The starting design was a 91-residue minibinder set against a NADAR domain-containing protein from Micromonosporaceae.

Target sequence: MTIYFYGADEVPYGCFSNFSSHGFDLDGHWWPTSEHYFQAQKFVGTRHADLIRRTASPVRAAELGRGRALPLRRDWERVKDDVMRRAVAAKFAAHADIRAILLDTGNAEIVEDTGTDH

Starting design: MSERERRNLKLKAEVAGKILNFVKILESKNLSPEEIFDEAFNTVMEVQDLVEEALEEDPGSEEITAIAMEAIDDIMDTVDEFQEEVEKKQQ

Backbone model:
Amino acid sequence: MTIYFYGADEVPYGCFSNFSSHGFDLDGHWWPTSEHYFQAQKFVGTRHADLIRRTASPVRAAELGRGRALPLRRDWERVKDDVMRRAVAAKFAAHADIRAILLDTGNAEIVEDTGTDH
Amino acid sequence: MSERERRNLKLKAEVAGKILNFVKILESKNLSPEEIFDEAFNTVMEVQDLVEEALEEDPGSEEITAIAMEAIDDIMDTVDEFQEEVEKKQQ
Repeated sequence: MTIYFYGADEVPYGCFSNFSSHGFDLDGHWWPTSEHYFQAQKFVGTRHADLIRRTASPVRAAELGRGRALPLRRDWERVKDDVMRRAVAAKFAAHADIRAILLDTGNAEIVEDTGTDH
Repeated sequence: MSERERRNLKLKAEVAGKILNFVKILESKNLSPEEIFDEAFNTVMEVQDLVEEALEEDPGSEEITAIAMEAIDDIMDTVDEFQEEVEKKQQ
């Protein structure tokens, strides 16, 4: 069984989007979305990471994180999957309502719908 | 002076111009802490565009990357200074 979601505001599965407004504490900071955390970790230890964390929206965080002006942390390709897992774990640990939605999906595959898939 | 050095000096001047414009906006308006950050975001995006264009001509340049890092440091220092001034006025 496959579950699809389109966007962060969709009910009930929008919470699976990295853009959903389900903030959490991790690494001694507050993160408005998992997208903020993921993009900031590309530049850990720099003022650019601080800029990404503090920006108002996940759209802006993504725009800052996609920039090529600054080098990524040297181990990014090695750690990026673990970075996402940590963010997702913290997000769902912090929010009982979306944690219940996640548990209700059982073993279903969860896929973001790009507007062409069902 | 080499052609690479001239390009880097030109980039530094263009980046400084973006930061100067940012500071002028903050000085000319009574911006909230959120608005100050919005202007910083816009300035960083402009700096990134300049730096990325320069990196297309000189890929992997450590000098160009250092210009970008210093610019972001300066922008964020400016944010902190102006937000602190706004918060003092609110006390």

All structures and binding outcomes described here were computed, not measured.

The binder lay against the target through helices 2 and 3. Its F37, F41, V44, M69, I72 and M76 formed a nonpolar face over a patch that included target L51, L64 and L70. Binder D38, D77 and D80 formed salt bridges with target arginines, while binder Q48, V51, E52 and T65 met the target loop spanning R68 to P71. Each mutant was made from the best design so far, the incumbent, and compared with it.

## Mutant 1: T65H+A68M

Binder T65 rested on target P71, and binder A68 only grazed target A69 and L70. The predicted effect of T65H+A68M was stronger binding, and the mutant became the incumbent. H65 kept the proline contact and M68 packed against both loop residues, although binder Q48 slipped off target A69. The longer methionine probably filled a gap, but its contribution was not separated from the histidine's.

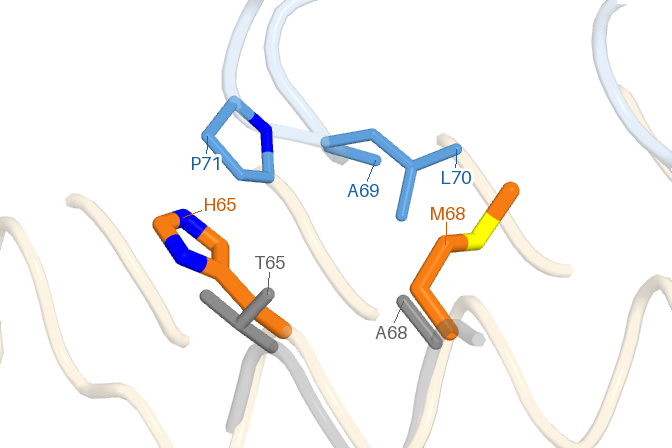
T65H+A68M beside target A69, L70 and P71, with old side chains gray, new ones orange and target residues blue. Here and below, any dashes link polar atoms that lie close in one sampled model; some don't hold up in repeat predictions, and the text doesn't count them.

## Mutant 2: F41L+E52D

Binder F41 lay against target R60 and L64, while binder E52 contacted target R68 and A69 and hydrogen-bonded to the R68 backbone. Under F41L+E52D, the predicted interface became far weaker, and the mutant was discarded. L41 shifted to target L51 and T55, D52 bonded to the target A69 backbone instead, and salt bridges to target R60 and R54 disappeared. Shortening both side chains may have unsettled the binder's seating.

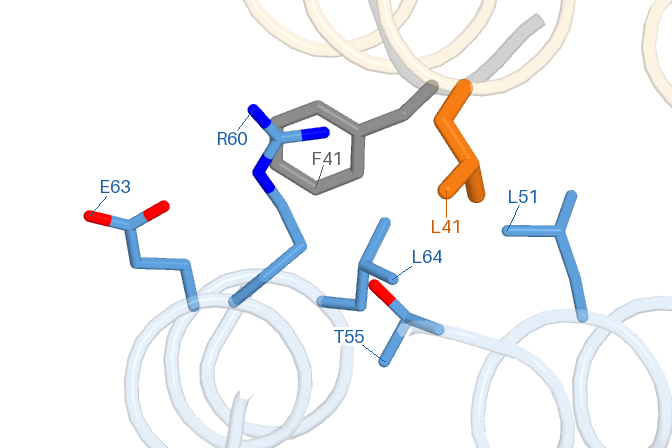
F41L with target L51, T55, R60, E63 and L64.

## Mutant 3: F37M+Q48R

Binder F37 covered target L51, R54 and T55, whereas binder Q48 only brushed target E63, L64, G67 and A69. Modelled recognition of the target was better with F37M+Q48R, which became the incumbent. M37 touched only target R54, but R48 packed on target A69 and hydrogen-bonded to the backbone of target E63 and R66. Binder H65 also gained a bond to the target R68 backbone. Arginine's reach suits exposed carbonyls, though either mutation could have supplied the gain.

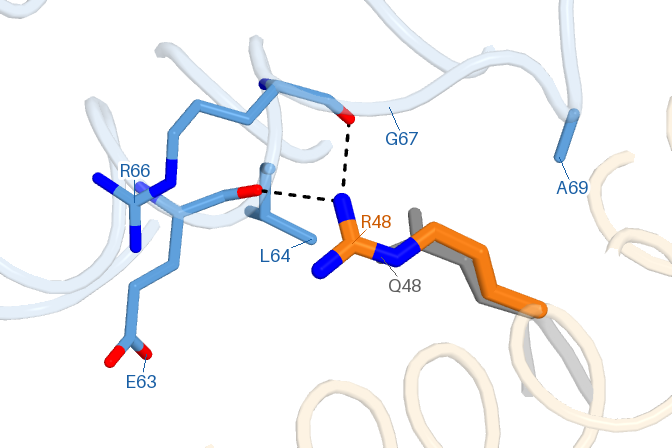
Q48R with target E63, L64, R66, G67 and A69.

## Mutant 4: F41Y+V44A

Binder F41 now contacted target R60, E63 and L64, and binder V44 sat on target L51. The F41Y+V44A mutant was predicted to bind about as well, so the incumbent stayed. Y41 retained target R60 and L64, while A44 largely lost target L51, suggesting that the valine contact was dispensable.

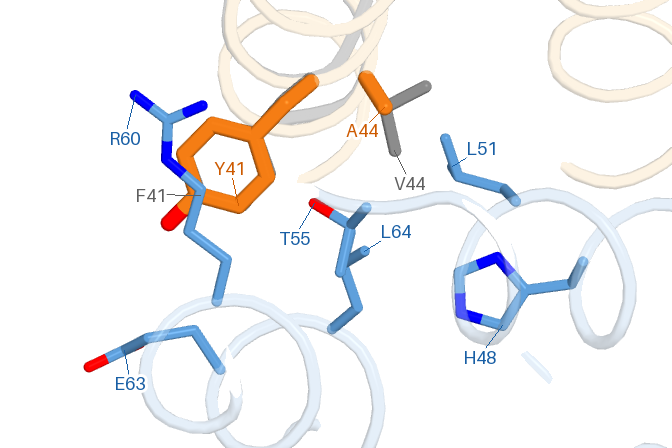
F41Y+V44A with target H48, L51, T55, R60, E63 and L64.

## Mutant 5: F41Y+D49A

The same replacement of binder F41 was paired with a mutation at binder D49, which had no consistent target contact. F41Y+D49A showed unchanged predicted binding and was not kept. Y41 again lay on target R60 and L64, as expected of a similar aromatic ring, and A49 remained outside the interface.

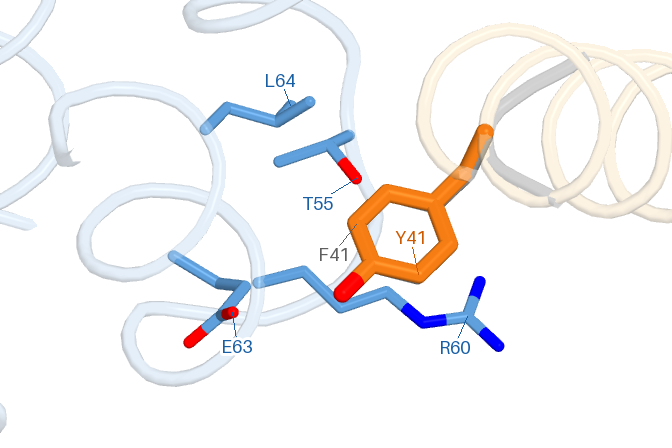
F41Y with target T55, R60, E63 and L64.

## Mutant 6: F41Y+Q83E

Here F41Y accompanied a mutation at binder Q83, which hydrogen-bonded to target R54. In silico, F41Y+Q83E looked level with the incumbent and was set aside. Y41 sat as before, and E83 formed a salt bridge with target R54. That arginine already paired with binder D80, so a second acid may have added little.

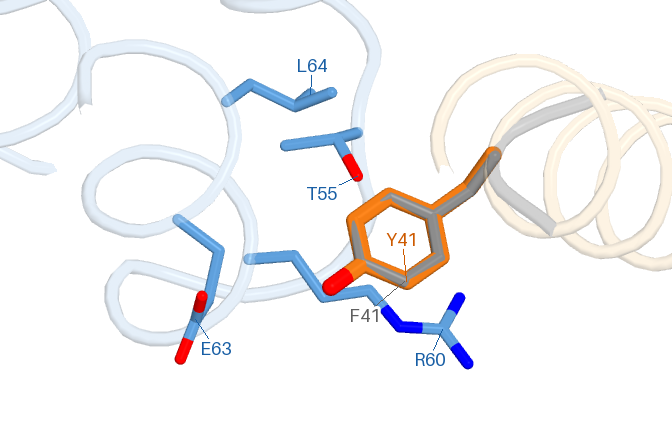
F41Y in the F41Y+Q83E mutant, with target T55, R60, E63 and L64.

## Mutant 7: V51I+D73E

Binder V51 packed against target A69, and binder D73 skimmed target R47. V51I+D73E was expected to make binding neither stronger nor weaker, and the incumbent stood. I51 kept the same partner, and E73 reached target R47 without forming a salt bridge. Both conservative extensions apparently fitted without adding much.

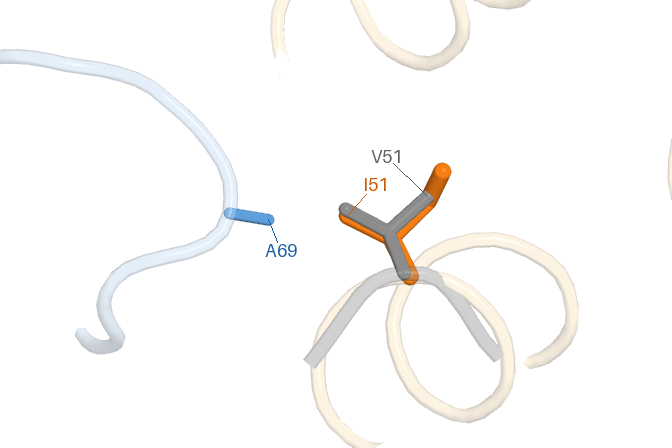
V51I beside target A69.

## Mutant 8: R48S+I72V

Binder R48 bonded to the backbone of target E63 and R66, and binder I72 contacted target R47, H48 and L70. Under R48S+I72V, the modelled interface kept about the same strength, and the mutant was not adopted. S48 lost those bonds and V72 lost target L70. Binder E52 and L55 gained packing on the target loop, which may have compensated.

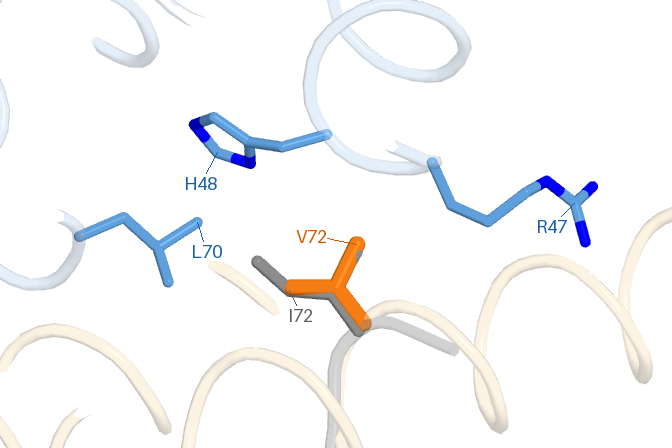
I72V with target R47, H48 and L70.

## Mutant 9: L55A+D73S

Binder L55 only grazed target R68 and A69, as binder D73 did target R47. Predicted recognition was intact with L55A+D73S, leaving the incumbent in place. A55 made no lasting contact and S73 remained marginal, consistent with both positions being peripheral.

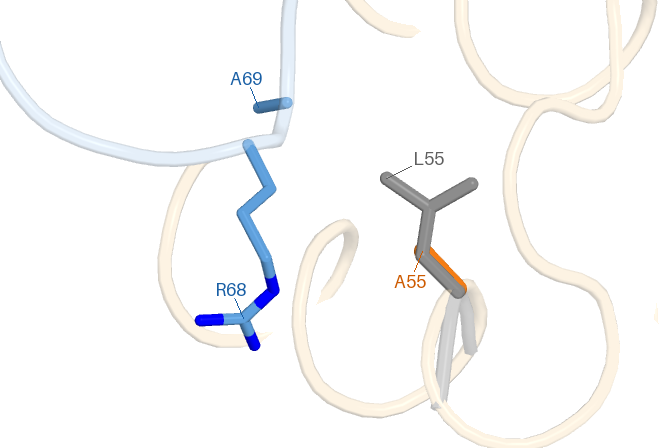
L55A with target R68 and A69.

## Mutant 10: E52S+D80Y

Binder E52 bonded to the target R68 backbone, and binder D80 formed salt bridges with target R47 and R54. The E52S+D80Y mutant was predicted to bind worse and was dropped. S52 lost the backbone bond, while Y80 packed on target R54 and hydrogen-bonded to target D50. These contacts probably could not replace two charge pairs, although the serine may share the responsibility.

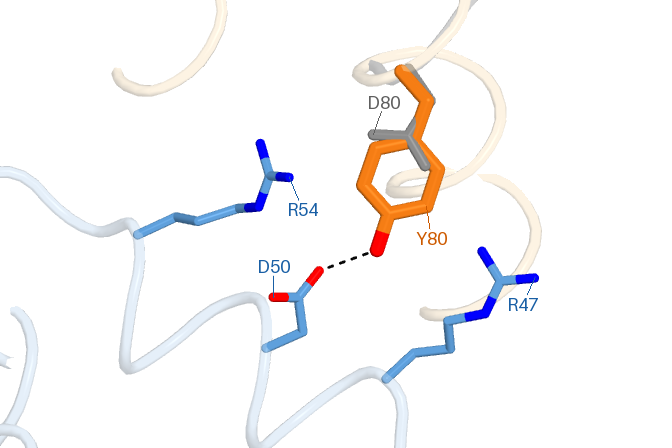
D80Y with target R47, D50 and R54.

## Mutant 11: M37F+R48G

Binder M37 rested on target R54, and binder R48 bonded to the backbone of target E63 and R66. M37F+R48G showed poorer predicted binding and was rejected. F37 regained its original contacts, while G48 scarcely reached target A69. Since serine had been tolerated at binder position 48, the lost arginine bonds were an unlikely sole cause. Glycine may have loosened the helix, or methionine may suit position 37 better.

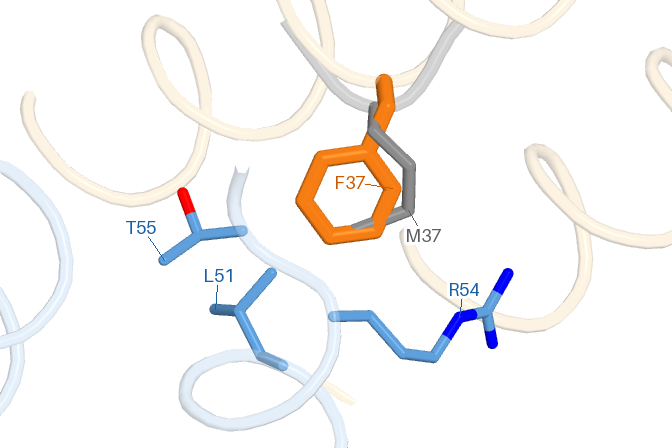
M37F with target L51, R54 and T55.

## Mutant 12: V44Y+M76E

Binder V44 touched target L51, and binder M76 spanned target R47, L51 and R54. Computationally, V44Y+M76E looked like a step down, and the incumbent remained. Y44 contacted target H48, L51 and L64, while E76 formed a salt bridge with target R54 but lay close to the like-charged target D50. Repulsion and the cost of burying a charge may have outweighed the new contacts, though the bulky tyrosine could also have contributed.

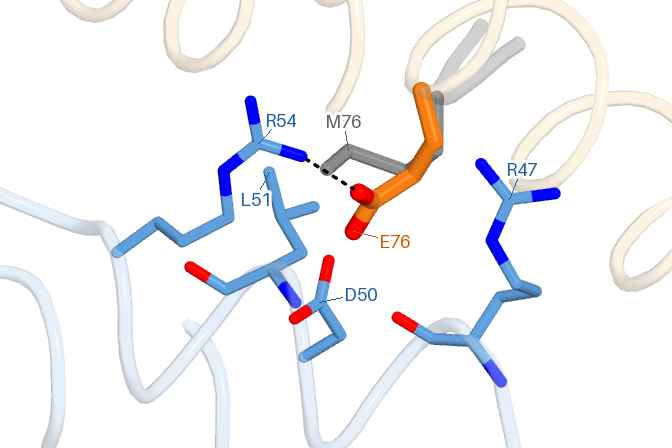
M76E with target R47, D50, L51 and R54.

## Mutant 13: D38R+E56D

Binder D38 formed a salt bridge with target R60, and binder E56 barely reached target R68. D38R+E56D was predicted to have little effect on binding and was not carried forward. R38 merely packed against target R60, while D56 paired with target R68. One salt bridge may have offset the loss of the other.

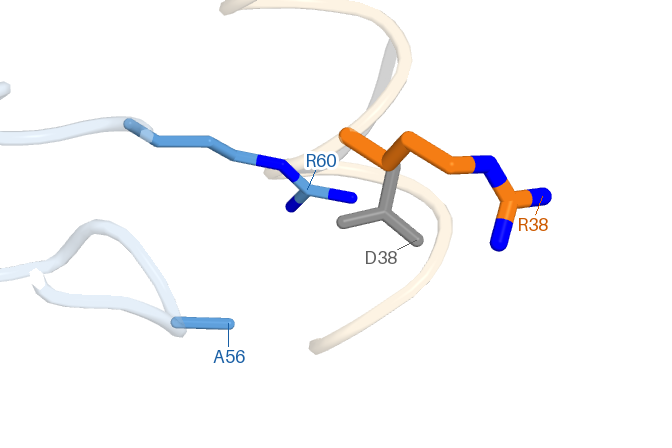
D38R with target A56 and R60.

## Mutant 14: E56R+D77E

Binder E56 lay at the fringe of target R68, and binder D77 paired with target R47. Under E56R+D77E, the computed interface was neither stronger nor weaker, so the incumbent held. R56 found no stable partner and E77 lost the salt bridge, perhaps at little cost because binder D80 also engaged target R47.

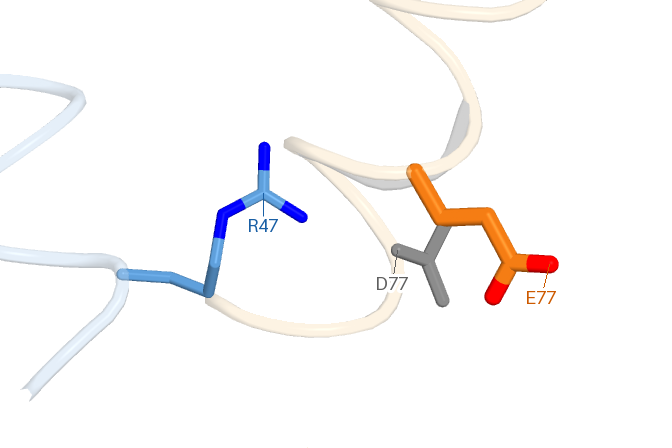
D77E beside target R47.

## Mutant 15: R48Y+I72S

Binder R48 reached target E63, R66 and A69, and binder I72 lay on target R47, H48 and L70. Modelled recognition was preserved with R48Y+I72S, which did not displace the incumbent. Both new residues hydrogen-bonded to target H48, and Y48 also packed against target H48, L64, G67 and A69. The ring may have made up for the packing lost with isoleucine.

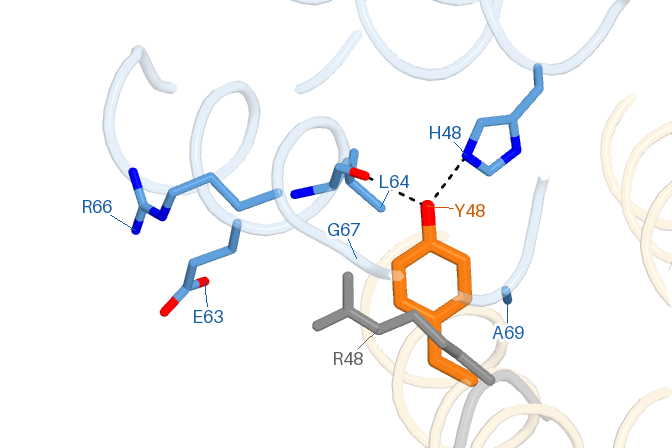
R48Y with target H48, E63, L64, R66, G67 and A69.

## Mutant 16: H65S+M76Q

Binder H65 packed on target P71 and bonded to the target R68 backbone, while binder M76 covered target R47, L51 and R54. The H65S+M76Q mutant was predicted to bind far worse and was discarded. S65 lost both contacts, and Q76 bonded to the target R47 backbone but lost target R54. As with M76E, a polar group over target L51 may have been costly, here probably compounded by losing the proline contact.

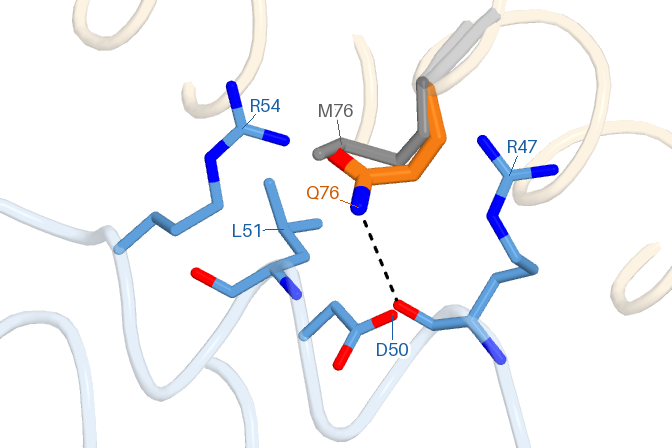
M76Q with target R47, D50, L51 and R54.

## Mutant 17: L55E+D77A

Binder L55 brushed target R68 and A69, and binder D77 formed a salt bridge with target R47. L55E+D77A showed essentially unchanged predicted binding, and the incumbent was retained. E55 gained a salt bridge with target R68 as A77 lost its own, again suggesting that the pair at binder position 77 was expendable.

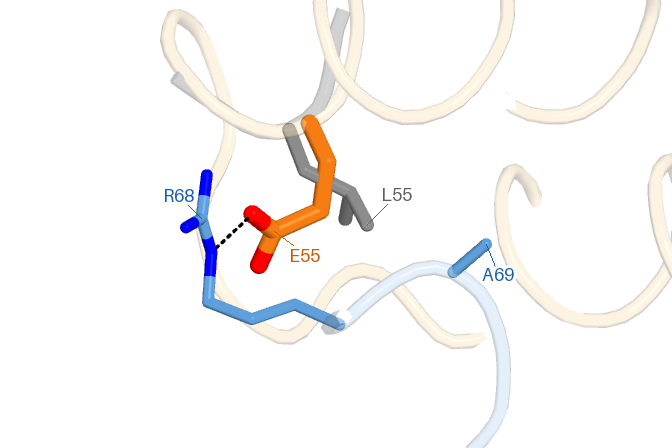
L55E with target R68 and A69.

## Mutant 18: M37A+M68D

Binder M37 contacted target R54, and binder M68 covered target A69 and L70. In silico, M37A+M68D looked like a weaker binder and was rejected. A37 hardly reached target R54, and both D68 and binder I72 lost target L70. A short, charged side chain probably suited this nonpolar spot poorly, though the truncation at position 37 may also have mattered.

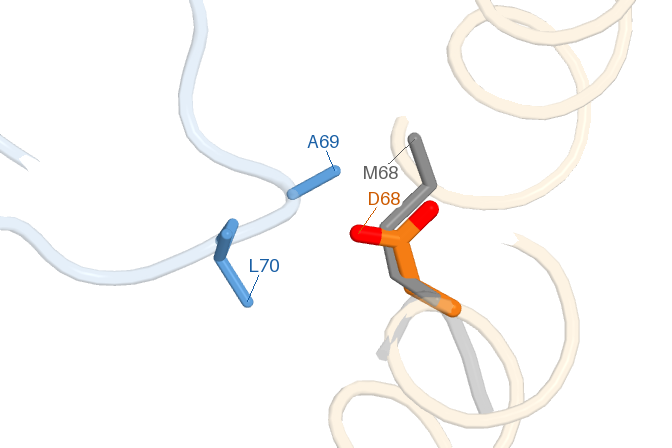
M68D with target A69 and L70.

## Final design and target preferences

The best design came from mutant 3 and carried F37M+Q48R+T65H+A68M. Its predicted binding was far better than that of the start, and its interface was modelled with confidence.

Final design: MSERERRNLKLKAEVAGKILNFVKILESKNLSPEEIMDEAFNTVMEVRDLVEEALEEDPGSEEIHAIMMEAIDDIMDTVDEFQEEVEKKQQ

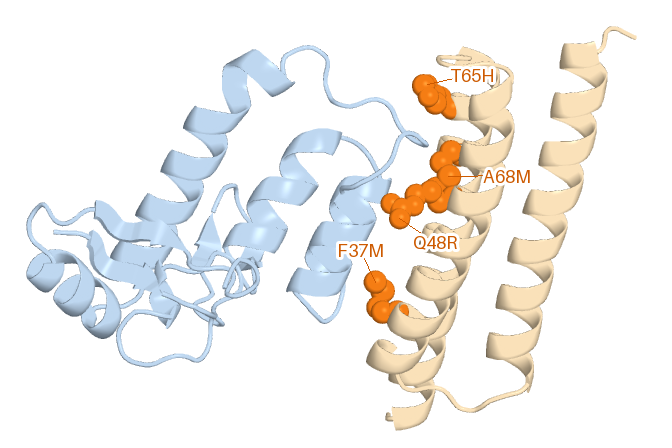
The final complex, with the target pale blue, the binder pale orange and side chains that differ from the start as orange spheres.

Because mutations were made in pairs, preferences at single positions remain inferences. The predictions favored a nonpolar face, with binder M76 over target L51, M68 against target A69 and L70, and M37 on target R54. They also favored an aromatic ring, phenylalanine or tyrosine, at binder position 41 against target R60 and L64, and binder H65 on target P71. Around that face, they favored binder E52 reaching the target R68 backbone and binder D80 between target R47 and R54.

Arginine, serine and tyrosine were all accommodated at binder position 48, and positions 55, 56, 73 and 77 were permissive, with extra salt bridges at the rim bringing no net predicted gain. The predictions argued against polar or charged residues at binder positions 68 and 76, glycine at 48, loss of the acid at 80, and shorter side chains at 37, 41, 52 and 65.